Researcher: How does a binder cover an oily patch that is bordered by negative charge? This site, on a response regulatory domain-containing protein, is mostly helical and sets methionines and other nonpolar side chains among aspartates and glutamates.

The target is: MQGKKIMICDDDDSILEVLQMMLEIDGHTVFLENNSTNLIKQISNINPDILLMDLWMPVLSGDQLLRTIRTTDELKDLPVIILSASVDGKEIANSAGADMFIAKPFDMDDVSSGVEKLLSV

The starting nanobody is: EVQLVESGGGLVQPGGSLTLSCAASGFIESIQIMAWYRQAPGKKRELVAFIDDDGSAKYMDSVKGRFTISRDNAKNSVYLQMNSLRAEDTAVYYCAALNEETMRFSWGQGTLVTVSS

Backbone model:
């Protein structure tokens, strides 16, 4: 199957819908999560090929979730792109172990290209 | 604020053709992407196709080769040419415009397309 499973976590439903549009059109299966506290369970259930994740979310932030991912043996190699509106977000994302950082607002090509780069097979 | 007005829906036989139009008006300065979505009875709204301001068009697999999206930037309008229509294409079709500053869609009220013998 050419399409990949993409998990997207962002508490802003509008961002989720835009990212879904960008990635479904490329043939991927997209899974949306708007509640950061559900994310680890959803990753375990779905076993996505890549995670796109916002940094600033209620309850659990993206850097906290990413640290949990990187210290969990089954999940530690999951490719992760962090999306954030903040320049400080890039340094925080890299420190937490992100594979890529994309600034908000994002260009459609940057998201598509980033996903393809990290999923290159 | 952006207003979107769809037109062109109607009843058509399987194998037939129909062209949908959508005109955008109001505060349109931040719109780069225009799209068509559809919602069949009892189903979630789904993407059909989108087109950016340079004319680059993309399609979901279910409509590739049958539908063509096009755009007239001077009229702030987007079109969907639907050919080889099938019963499963029956849906309310919605025009959408993406405000790239807010990353939010504006939506039209929809136009009904019915494909039936």
């Amino acid at each position: 199957m050419q399409g990949k499973k993409i998990m997207i976590c962002d508490d802003d439903d509008s961002i989720l819908e835009v990212l879904q549009m960008m990635l479904e059109i490329d043939g991927h299966t997209v899974f949306l999560e708007n509640n950061s506290t559900n994310l680890i369970k959803q990753i375990s259930n779905i076993n996505p090929d890549i995670l796109l994740m916002d940094l600033w979310m209620p309850v659990l932030s993206g850097d906290q979730l990413l640290r949990t991912i990187r210290t969990t043996d089954e999940l530690k190699d999951l490719p992760v792109i962090i999306l954030s509106a903040s320049v400080d977000g890039k340094e925080i994302a890299n420190s937490a172990g992100a594979d890529m950082f994309i600034a908000k607002p994002f260009d459609m090509d940057d998201v598509s290209s980033g996903v393809e780069k990290l999923l290159s097979v | 604020e952006v207003q979107l007005v769809e037109s062109g829906g109607g009843l058509v036989q399987p194998g037939g053709s129909l062209t949908l139009s959508c005109a955008a008006s109001g505060f349109i300065e931040s719109i780069q992407i225009m799209a068509w979505y559809r919602q069949a009875p009892g189903k979630k709204r789904e993407l059909v196709a989108f087109i950016d301001d340079d004319g680059s068009a993309k399609y979901m697999d279910s409509v590739k080769g049958r539908f063509t999206i096009s755009r007239d930037n001077a009229k702030n309008s987007v079109y969907l040419q639907m050919n080889s229509l099938r019963a499963e294409d029956t849906a309310v079709y919605y025009c959408a415009a993406l405000n790239e500053e807010t990353m939010r869609f504006s939506w039209g009220q929809g136009t009904l397309v019915t494909v039936s013998s």

Modeller: Every structure and outcome here is a computed view of the interface, with no laboratory measurement behind it. Numbering runs sequentially along each chain and follows no antibody scheme. Each mutant is made from and compared with the working design, the best binder so far.

Researcher: In the binder's CDR2, Phe50 rests on target Met21 and Ile25, while Lys58 meets Ile25 and forms a salt bridge with Asp26. In CDR3, Phe105 covers target Glu17, Val18 and Met21. Predict how Phe50Met, Lys58Arg and Phe105Pro together affect engagement.

Modeller: Probably much weaker engagement, with no reliable bound arrangement. Proline removes an aromatic ring and constrains the backbone, making it a plausible culprit, but the swaps cannot be separated.

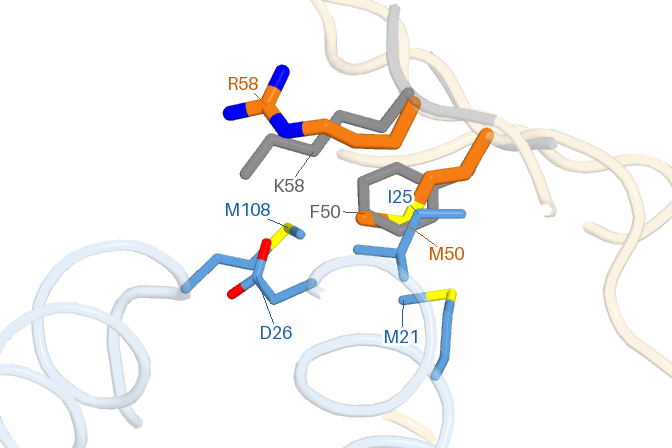
Lys58Arg and Phe50Met are overlaid on the earlier pose, with old side chains gray, new ones orange, and target Met21, Ile25, Asp26 and Met108 blue. Dashes in these pictures mark polar contacts in a single prediction; the discussion ignores those that don't recur across predictions.

Researcher: What's the verdict on Phe50Ala with Arg104Asn? Phe50 lies on target Met21 and Ile25; Arg104, in CDR3, pairs with target Asp12 and both touches and hydrogen-bonds to Ser14.

Modeller: Unfavorable: far weaker predicted binding, and no convincing placement. Presumably alanine leaves nonpolar surface uncovered, while asparagine lacks arginine's reach and charge.

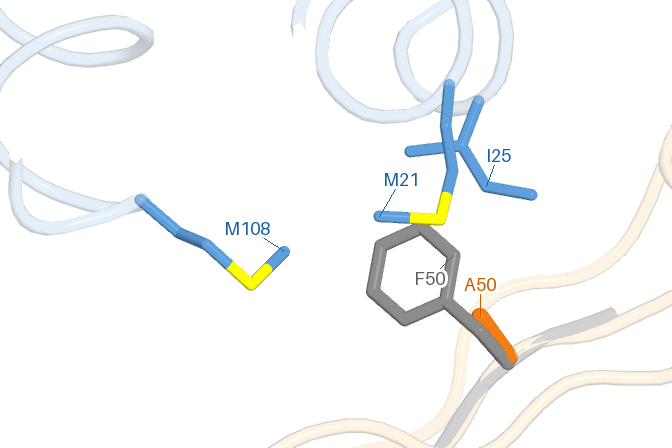
Phe50Ala is overlaid on the earlier pose beside target Met21, Ile25 and Met108.

Researcher: Glu100 in CDR3 only grazes target Pro105. Does Glu100Arg impair binding?

Modeller: No, it improves predicted binding, and this becomes the working design. Arg100 still only grazes Pro105. Binder Met103 gains contact with target Pro105, while binder Ile33 loses target Met108. No new salt bridge appears, so I infer a longer-range benefit from turning a negative charge positive near an acidic site.

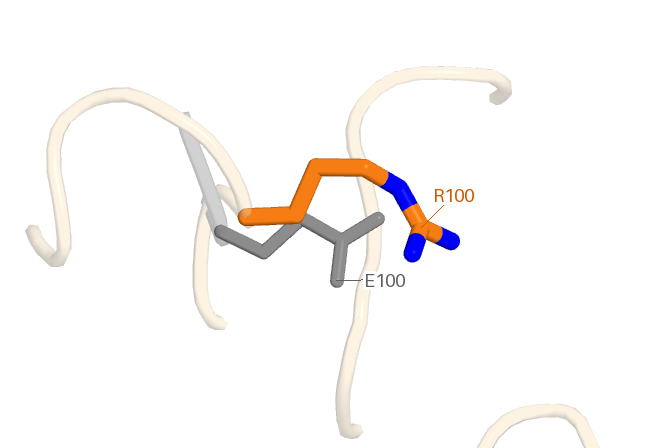
Glu100Arg is shown with no target residue close enough to draw.

Researcher: Say what Asp52Glu, Leu98His and Phe105Val do to the interaction. Binder Asp52 touches target Met108, Leu98 in CDR3 touches target Val18, and Phe105 spans target Glu17, Val18 and Met21.

Modeller: They are predicted to loosen it greatly, leaving the binder's position uncertain. A polar histidine and a smaller valine may both weaken the cover over Val18.

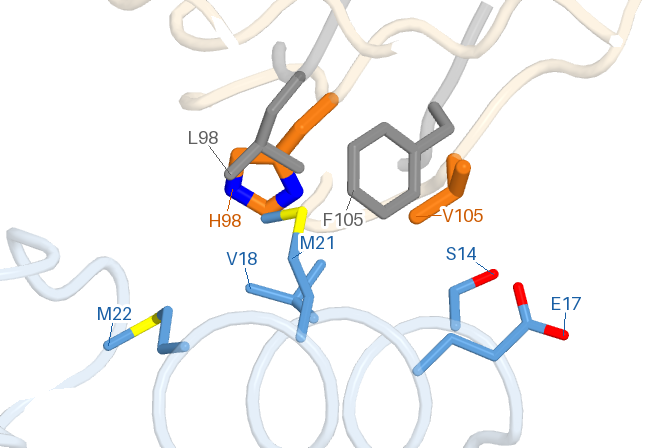
Phe105Val and Leu98His appear with target Glu17, Val18 and Met21.

Researcher: Would a mutant with Tyr59Gln, Leu98Phe and Arg100Asn be preferred over the working design? Leu98 sits on target Val18, while Tyr59 and Arg100 brush target Ile25 and Pro105, respectively.

Modeller: No, the working design is expected to bind better. Phe98 keeps Val18, Asn100 brushes target Pro105 and Phe106, and Gln59 has no lasting contact. Binder Gln32, Ile33 and Phe105 gain contacts, but framework Arg45 loses its salt bridge to target Glu17, and binder Leu47 and Phe50 lose target Ile25 and Met108, respectively. The bulkier ring may shift how the binder sits.

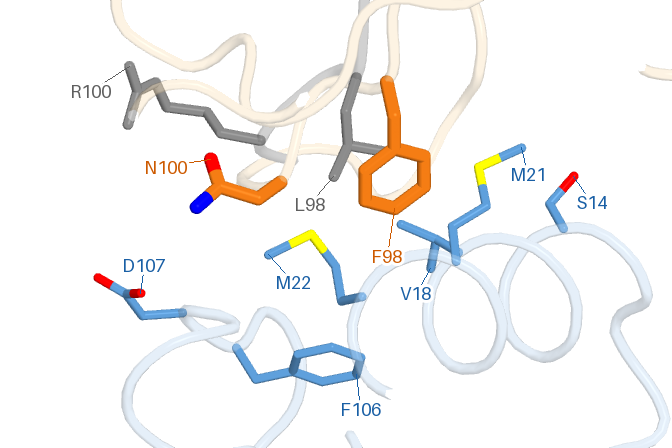
Leu98Phe and Arg100Asn appear with target Val18, Met21 and Phe106.

Researcher: Predict the consequence of Ile33Leu, Ser56Asp and Arg104Lys. Ile33 in CDR1 touches target Met21, Ser56 has no steady partner, and Arg104 holds target Asp12 and Ser14.

Modeller: Probably no change in engagement, so the working design stays. Leu33 keeps Met21, and Asp56 remains unengaged. Lys104 retains the salt bridge and hydrogen bond, suggesting that another long, positive side chain can serve.

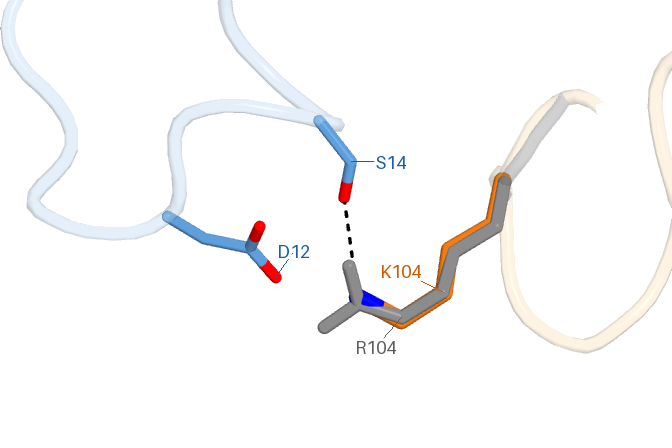
Arg104Lys appears with target Asp12 and Ser14.

Researcher: What's the verdict on Ile33Leu and Arg104Lys with Glu101Ile? The first two start from those same contacts, and Glu101 skims target Pro105.

Modeller: Indifferent: no real change is predicted, and nothing is carried forward. Leu33 touches Met21 and Ile101 skims Pro105, probably too lightly to matter. Lys104 keeps the Ser14 hydrogen bond without the salt bridge, so lysine may hold Asp12 less consistently.

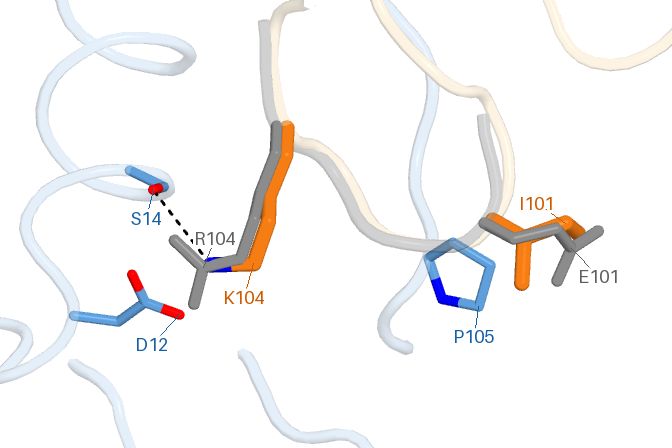
Arg104Lys and Glu101Ile appear with target Asp12, Ser14 and Pro105.

Researcher: Do Lys58His, Arg104Lys and Phe105Val impair binding? Lys58 currently reaches target Ile25, Met108 and Asp26, Arg104 holds target Asp12 and Ser14, and Phe105 covers the target helix around Val18.

Modeller: Yes, predicted binding is badly impaired, and no dependable complex emerges. Since Lys104 is tolerated in other mutants, suspicion falls on losing the charge at 58, the ring at 105, or both.

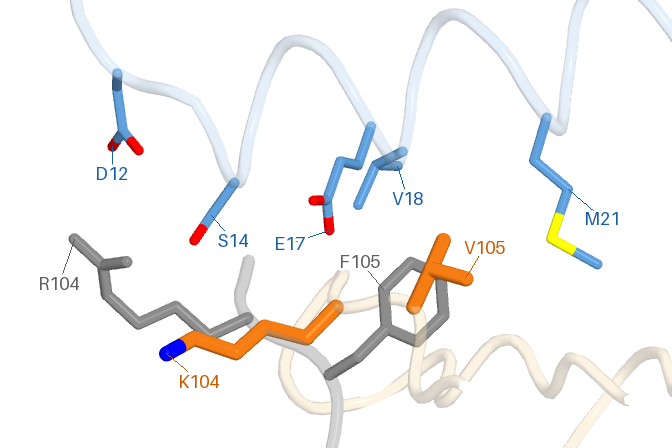
Phe105Val and Arg104Lys appear with target Asp12, Ser14, Glu17, Val18 and Met21.

Researcher: Say what Arg104Tyr alone does, replacing the partner of target Asp12 and Ser14.

Modeller: It sharply loosens the modelled interaction, and the binder has no clear placement. Here one position is responsible. Tyrosine can hydrogen-bond, but its stiff, neutral ring probably cannot replace a flexible cation beside aspartate.

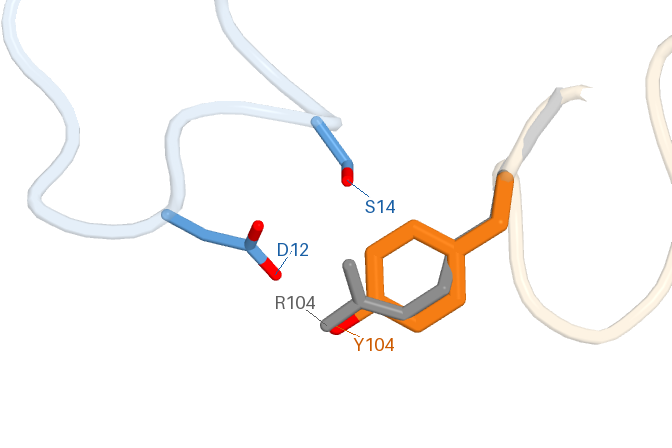
Arg104Tyr is overlaid on the earlier pose beside target Asp12 and Ser14.

Researcher: Would Ile33Leu with Phe50Leu be preferred? Ile33 touches target Met21, and Phe50 lies across target Met21, Ile25 and Met108.

Modeller: Yes, it is predicted to bind better, and both swaps join the working design. The leucines keep the same partners, so the contacts alone do not explain the gain. Earlier mutants carrying Ile33Leu show no improvement, which hints that Leu50 fits the patch better than a flat ring.

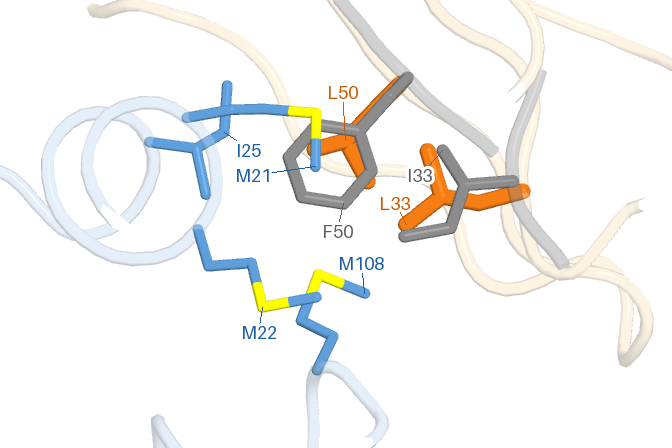
Phe50Leu and Ile33Leu appear with target Met21, Met22, Ile25 and Met108.

Researcher: Predict the consequence of Leu33Lys, Leu50Phe and Arg104Lys. Both leucines touch target Met21, Leu50 also meets Ile25 and Met108, and Arg104 holds target Asp12 and Ser14.

Modeller: Probably far weaker engagement. Lys33 leaves Met21 for target Met108 and a salt bridge with Asp109. Phe50 lies on target Met22 and Ile25, and Lys104 merely touches Ser14. Binder Tyr37 picks up Met21, but binder Lys58 and Met60 lose nonpolar contacts, and Asp52 nears the like-charged target Asp109. The new salt bridge apparently cannot pay for a disturbed interface.

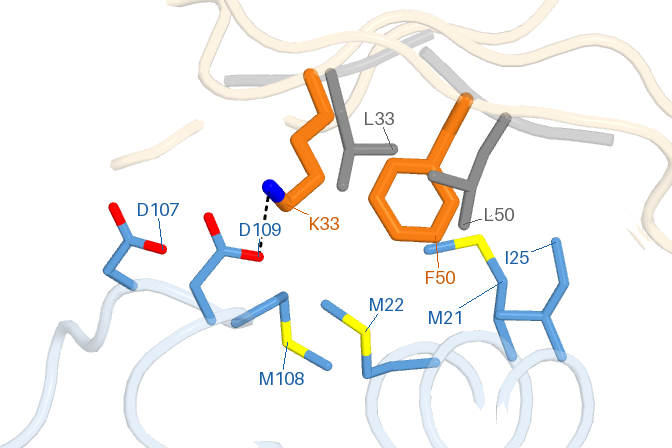
Leu50Phe and Leu33Lys appear with target Met21, Ile25, Met108 and Asp109.

Researcher: What's the verdict on Leu50Glu, Tyr59His and Leu98Ile? Leu50 covers target Met21, Ile25 and Met108, Tyr59 brushes target Ile25, and Leu98 meets target Val18.

Modeller: Unfavorable: much weaker predicted binding, without a trustworthy pose. Burying glutamate against nonpolar residues would strip its water without supplying a partner, a likely cost, though the other swaps may contribute.

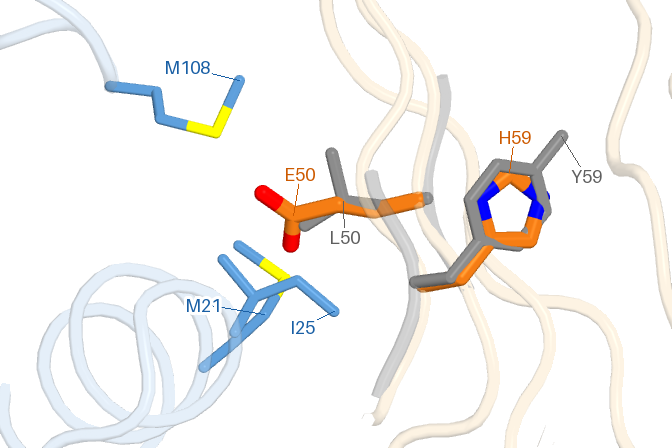
Leu50Glu and Tyr59His are overlaid on the earlier pose beside target Met21, Ile25 and Met108.

Researcher: Do Lys58Arg, Met103Gln and Arg104Thr impair binding? Lys58 and Arg104 pair with target Asp26 and Asp12, respectively, and Met103 nestles against target Ile15, Pro105 and Phe106.

Modeller: Yes, severely, according to the prediction, which settles on no clear complex. Threonine removes the charge facing Asp12, and glutamine brings an amide to an oily spot; either could hurt. The effect of Arg58 itself remains unknown.

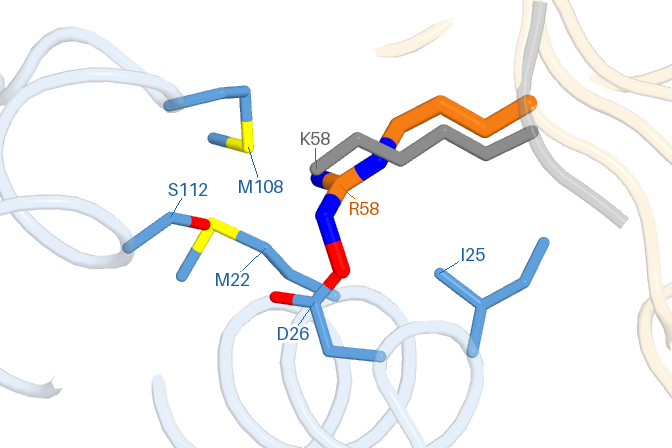
Lys58Arg appears with target Ile25, Asp26 and Met108.

Researcher: Say what Met34Thr in CDR1 does together with Asp54Gly and Ser56Asp in CDR2. None of the old residues steadily touches the target.

Modeller: They tighten the predicted interaction, and all three enter the working design. The new residues make no steady contact either, and binder Asp52 now lies near target Asp109, which should repel it. The contacts do not explain this gain. A change in loop shape is possible, but no single swap can be credited.

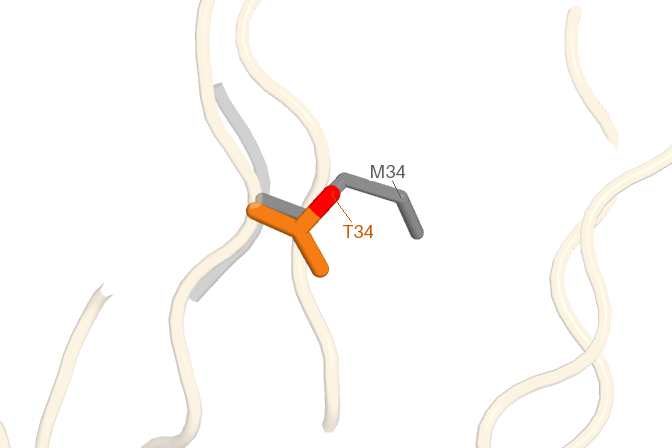
Met34Thr is shown with no target residue near enough to draw.

Researcher: Would Leu98Ile, Met103Phe and Phe105Tyr be preferred? Leu98 touches target Val18; Met103 meets target Ile15, Pro105 and Phe106; and Phe105 spans target Glu17, Val18 and Met21.

Modeller: No, the working design is predicted to bind far better. Ile98 keeps Val18, Phe103 trades Pro105 for target Ser14 and Val18, and Tyr105 retains only Val18. Binder Arg104 loses its salt bridge, and binder Gln32 loses its hold on target Asp107 and the Met108 backbone. The added bulk may push CDR3 out of position.

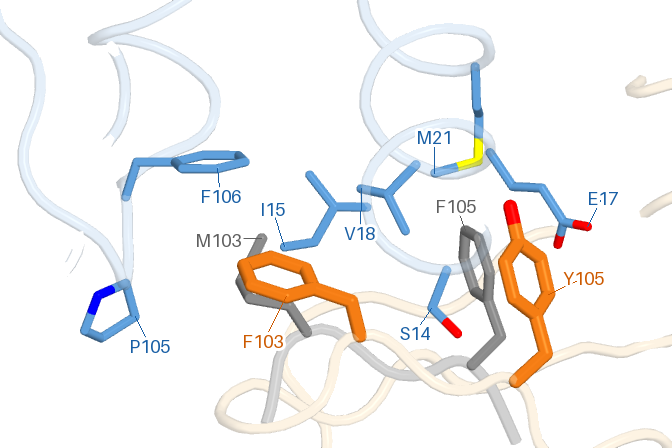
Met103Phe and Phe105Tyr appear with target Ser14, Ile15, Val18 and Phe106.

Researcher: Predict the consequence of Lys58Leu, Leu98Val and Glu101Ile. Lys58 reaches target Ile25, Met108 and Asp26, Leu98 touches target Val18, and Glu101 skims target Pro105.

Modeller: Probably much weaker engagement, with no credible bound geometry. Leucine cannot form the Asp26 salt bridge, and valine may fall short of Val18. Ile101, tolerated earlier, is a less likely cause.

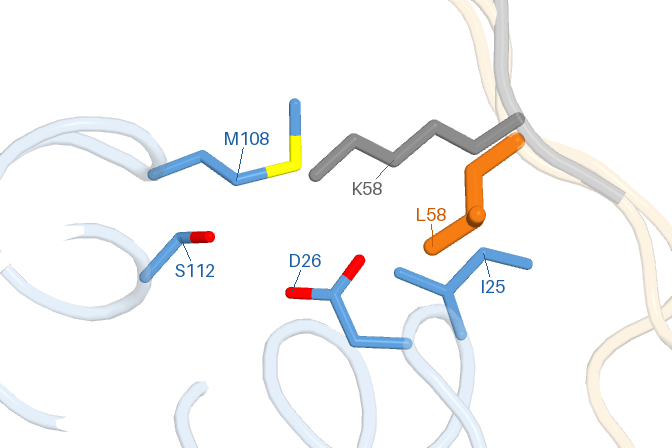
Lys58Leu is overlaid on the earlier pose beside target Ile25, Asp26 and Met108.

Researcher: What's the verdict on Leu50Tyr with Tyr59Arg? Leu50 covers target Met21, Ile25 and Met108, while Tyr59 just reaches Ile25.

Modeller: Unfavorable: far weaker computed binding. Tyr50 keeps Met21 and Ile25 but loses Met108, and Arg59 only brushes Ile25. Binder Gln32 loses target Asp107 and its hydrogen bond to the Phe106 backbone, although binder Asp52 no longer crowds target Asp109. A large ring with a polar tip may fit this patch poorly, but Arg59 could share the blame.

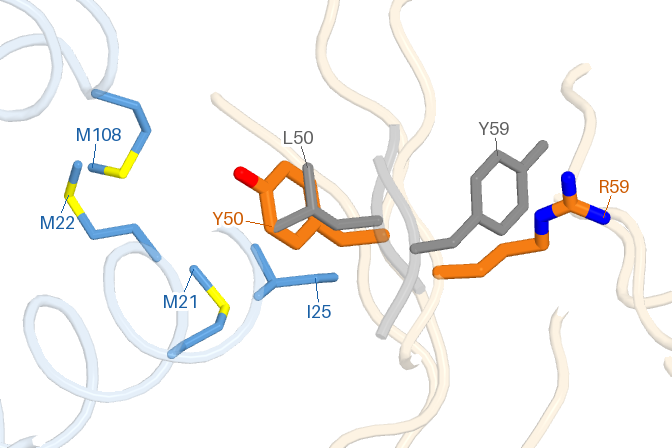
Leu50Tyr and Tyr59Arg appear with target Met21, Met22, Ile25 and Met108.

Researcher: Does Leu50Phe alone impair binding at that same patch of target Met21, Ile25 and Met108?

Modeller: Yes, predicted binding is impaired. Phe50 touches the same residues, but binder Leu33 loses target Met108, and binder Asp52 moves off target Asp109. This isolates the preference for leucine at 50, perhaps because its smaller size lets neighbors settle closer.

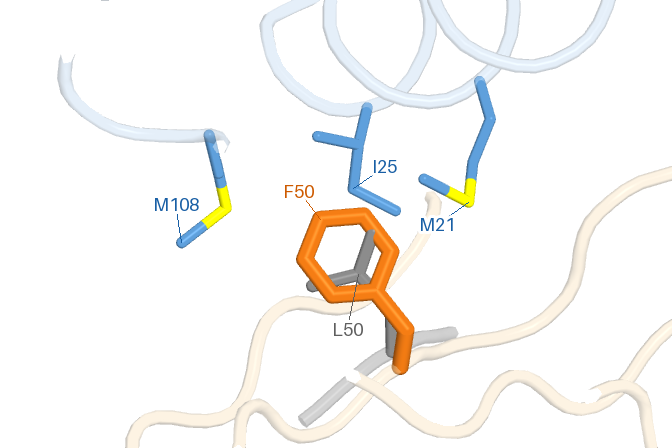
Leu50Phe appears with target Met21, Ile25 and Met108.

Researcher: Say what Leu50Pro and Arg104Leu do, with Leu50 starting on that patch and Arg104 on target Asp12 and Ser14.

Modeller: They greatly loosen the predicted interaction, leaving no well-defined complex. Proline may distort the strand carrying position 50, and leucine at 104 offers neither a charge nor a side-chain hydrogen bond.

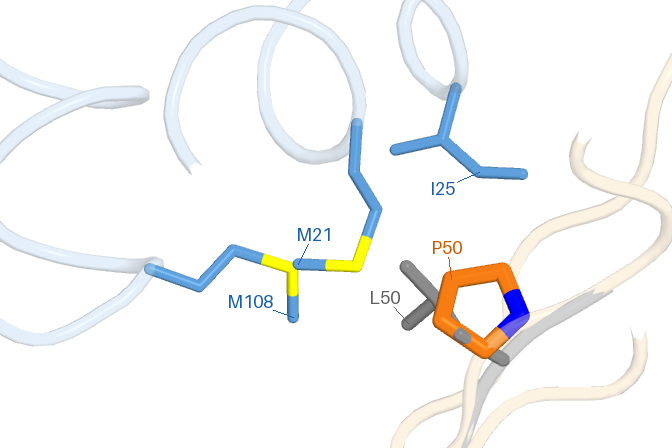
Leu50Pro is overlaid on the earlier pose beside target Met21, Ile25 and Met108.

Researcher: Which design comes out best overall?

Modeller: The one carrying Ile33Leu, Met34Thr, Phe50Leu, Asp54Gly, Ser56Asp and Glu100Arg. It is predicted to bind far better than the start, with a confidently modelled interface.

Its sequence is: EVQLVESGGGLVQPGGSLTLSCAASGFIESIQLTAWYRQAPGKKRELVALIDDGGDAKYMDSVKGRFTISRDNAKNSVYLQMNSLRAEDTAVYYCAALNRETMRFSWGQGTLVTVSS

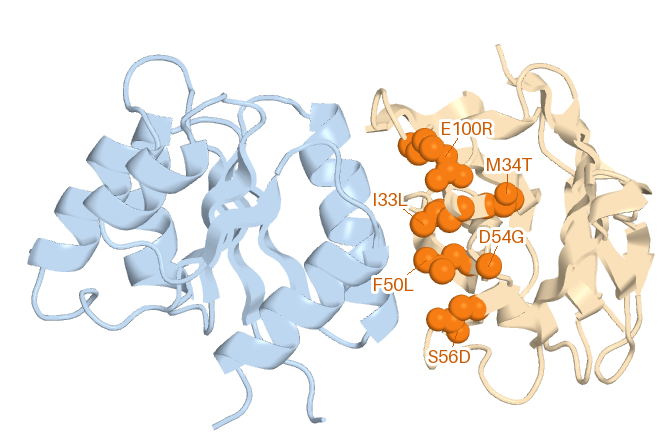
The whole final complex shows the target in pale blue and the binder in pale orange, with side chains that differ from the start as orange spheres.

Researcher: What does this target want from a binder?

Modeller: The predictions favor a nonpolar center with positive charges at its edges. Binder Leu33, Leu47, Leu50 and Met60 together cover target Met21, Ile25 and Met108, with leucine preferred over phenylalanine at 50. Binder Leu98 and Phe105 cover the helix around target Val18, while binder Met103 fits against target Ile15, Pro105 and Phe106.

At the edges, binder Lys58 pairs with target Asp26, and position 104 wants a long cation, arginine or lysine, facing target Asp12 and Ser14. Binder Gln32 hydrogen-bonds to the target backbone at Phe106 and Met108. Arginine is favored over glutamate at binder position 100 despite scant contact.

The predictions argue against neutral residues at binder position 104. Less certainly, because those swaps come in combinations, they also argue against putting charge or proline in the nonpolar center, replacing Lys58, or reshaping the side chains at 98, 103 and 105.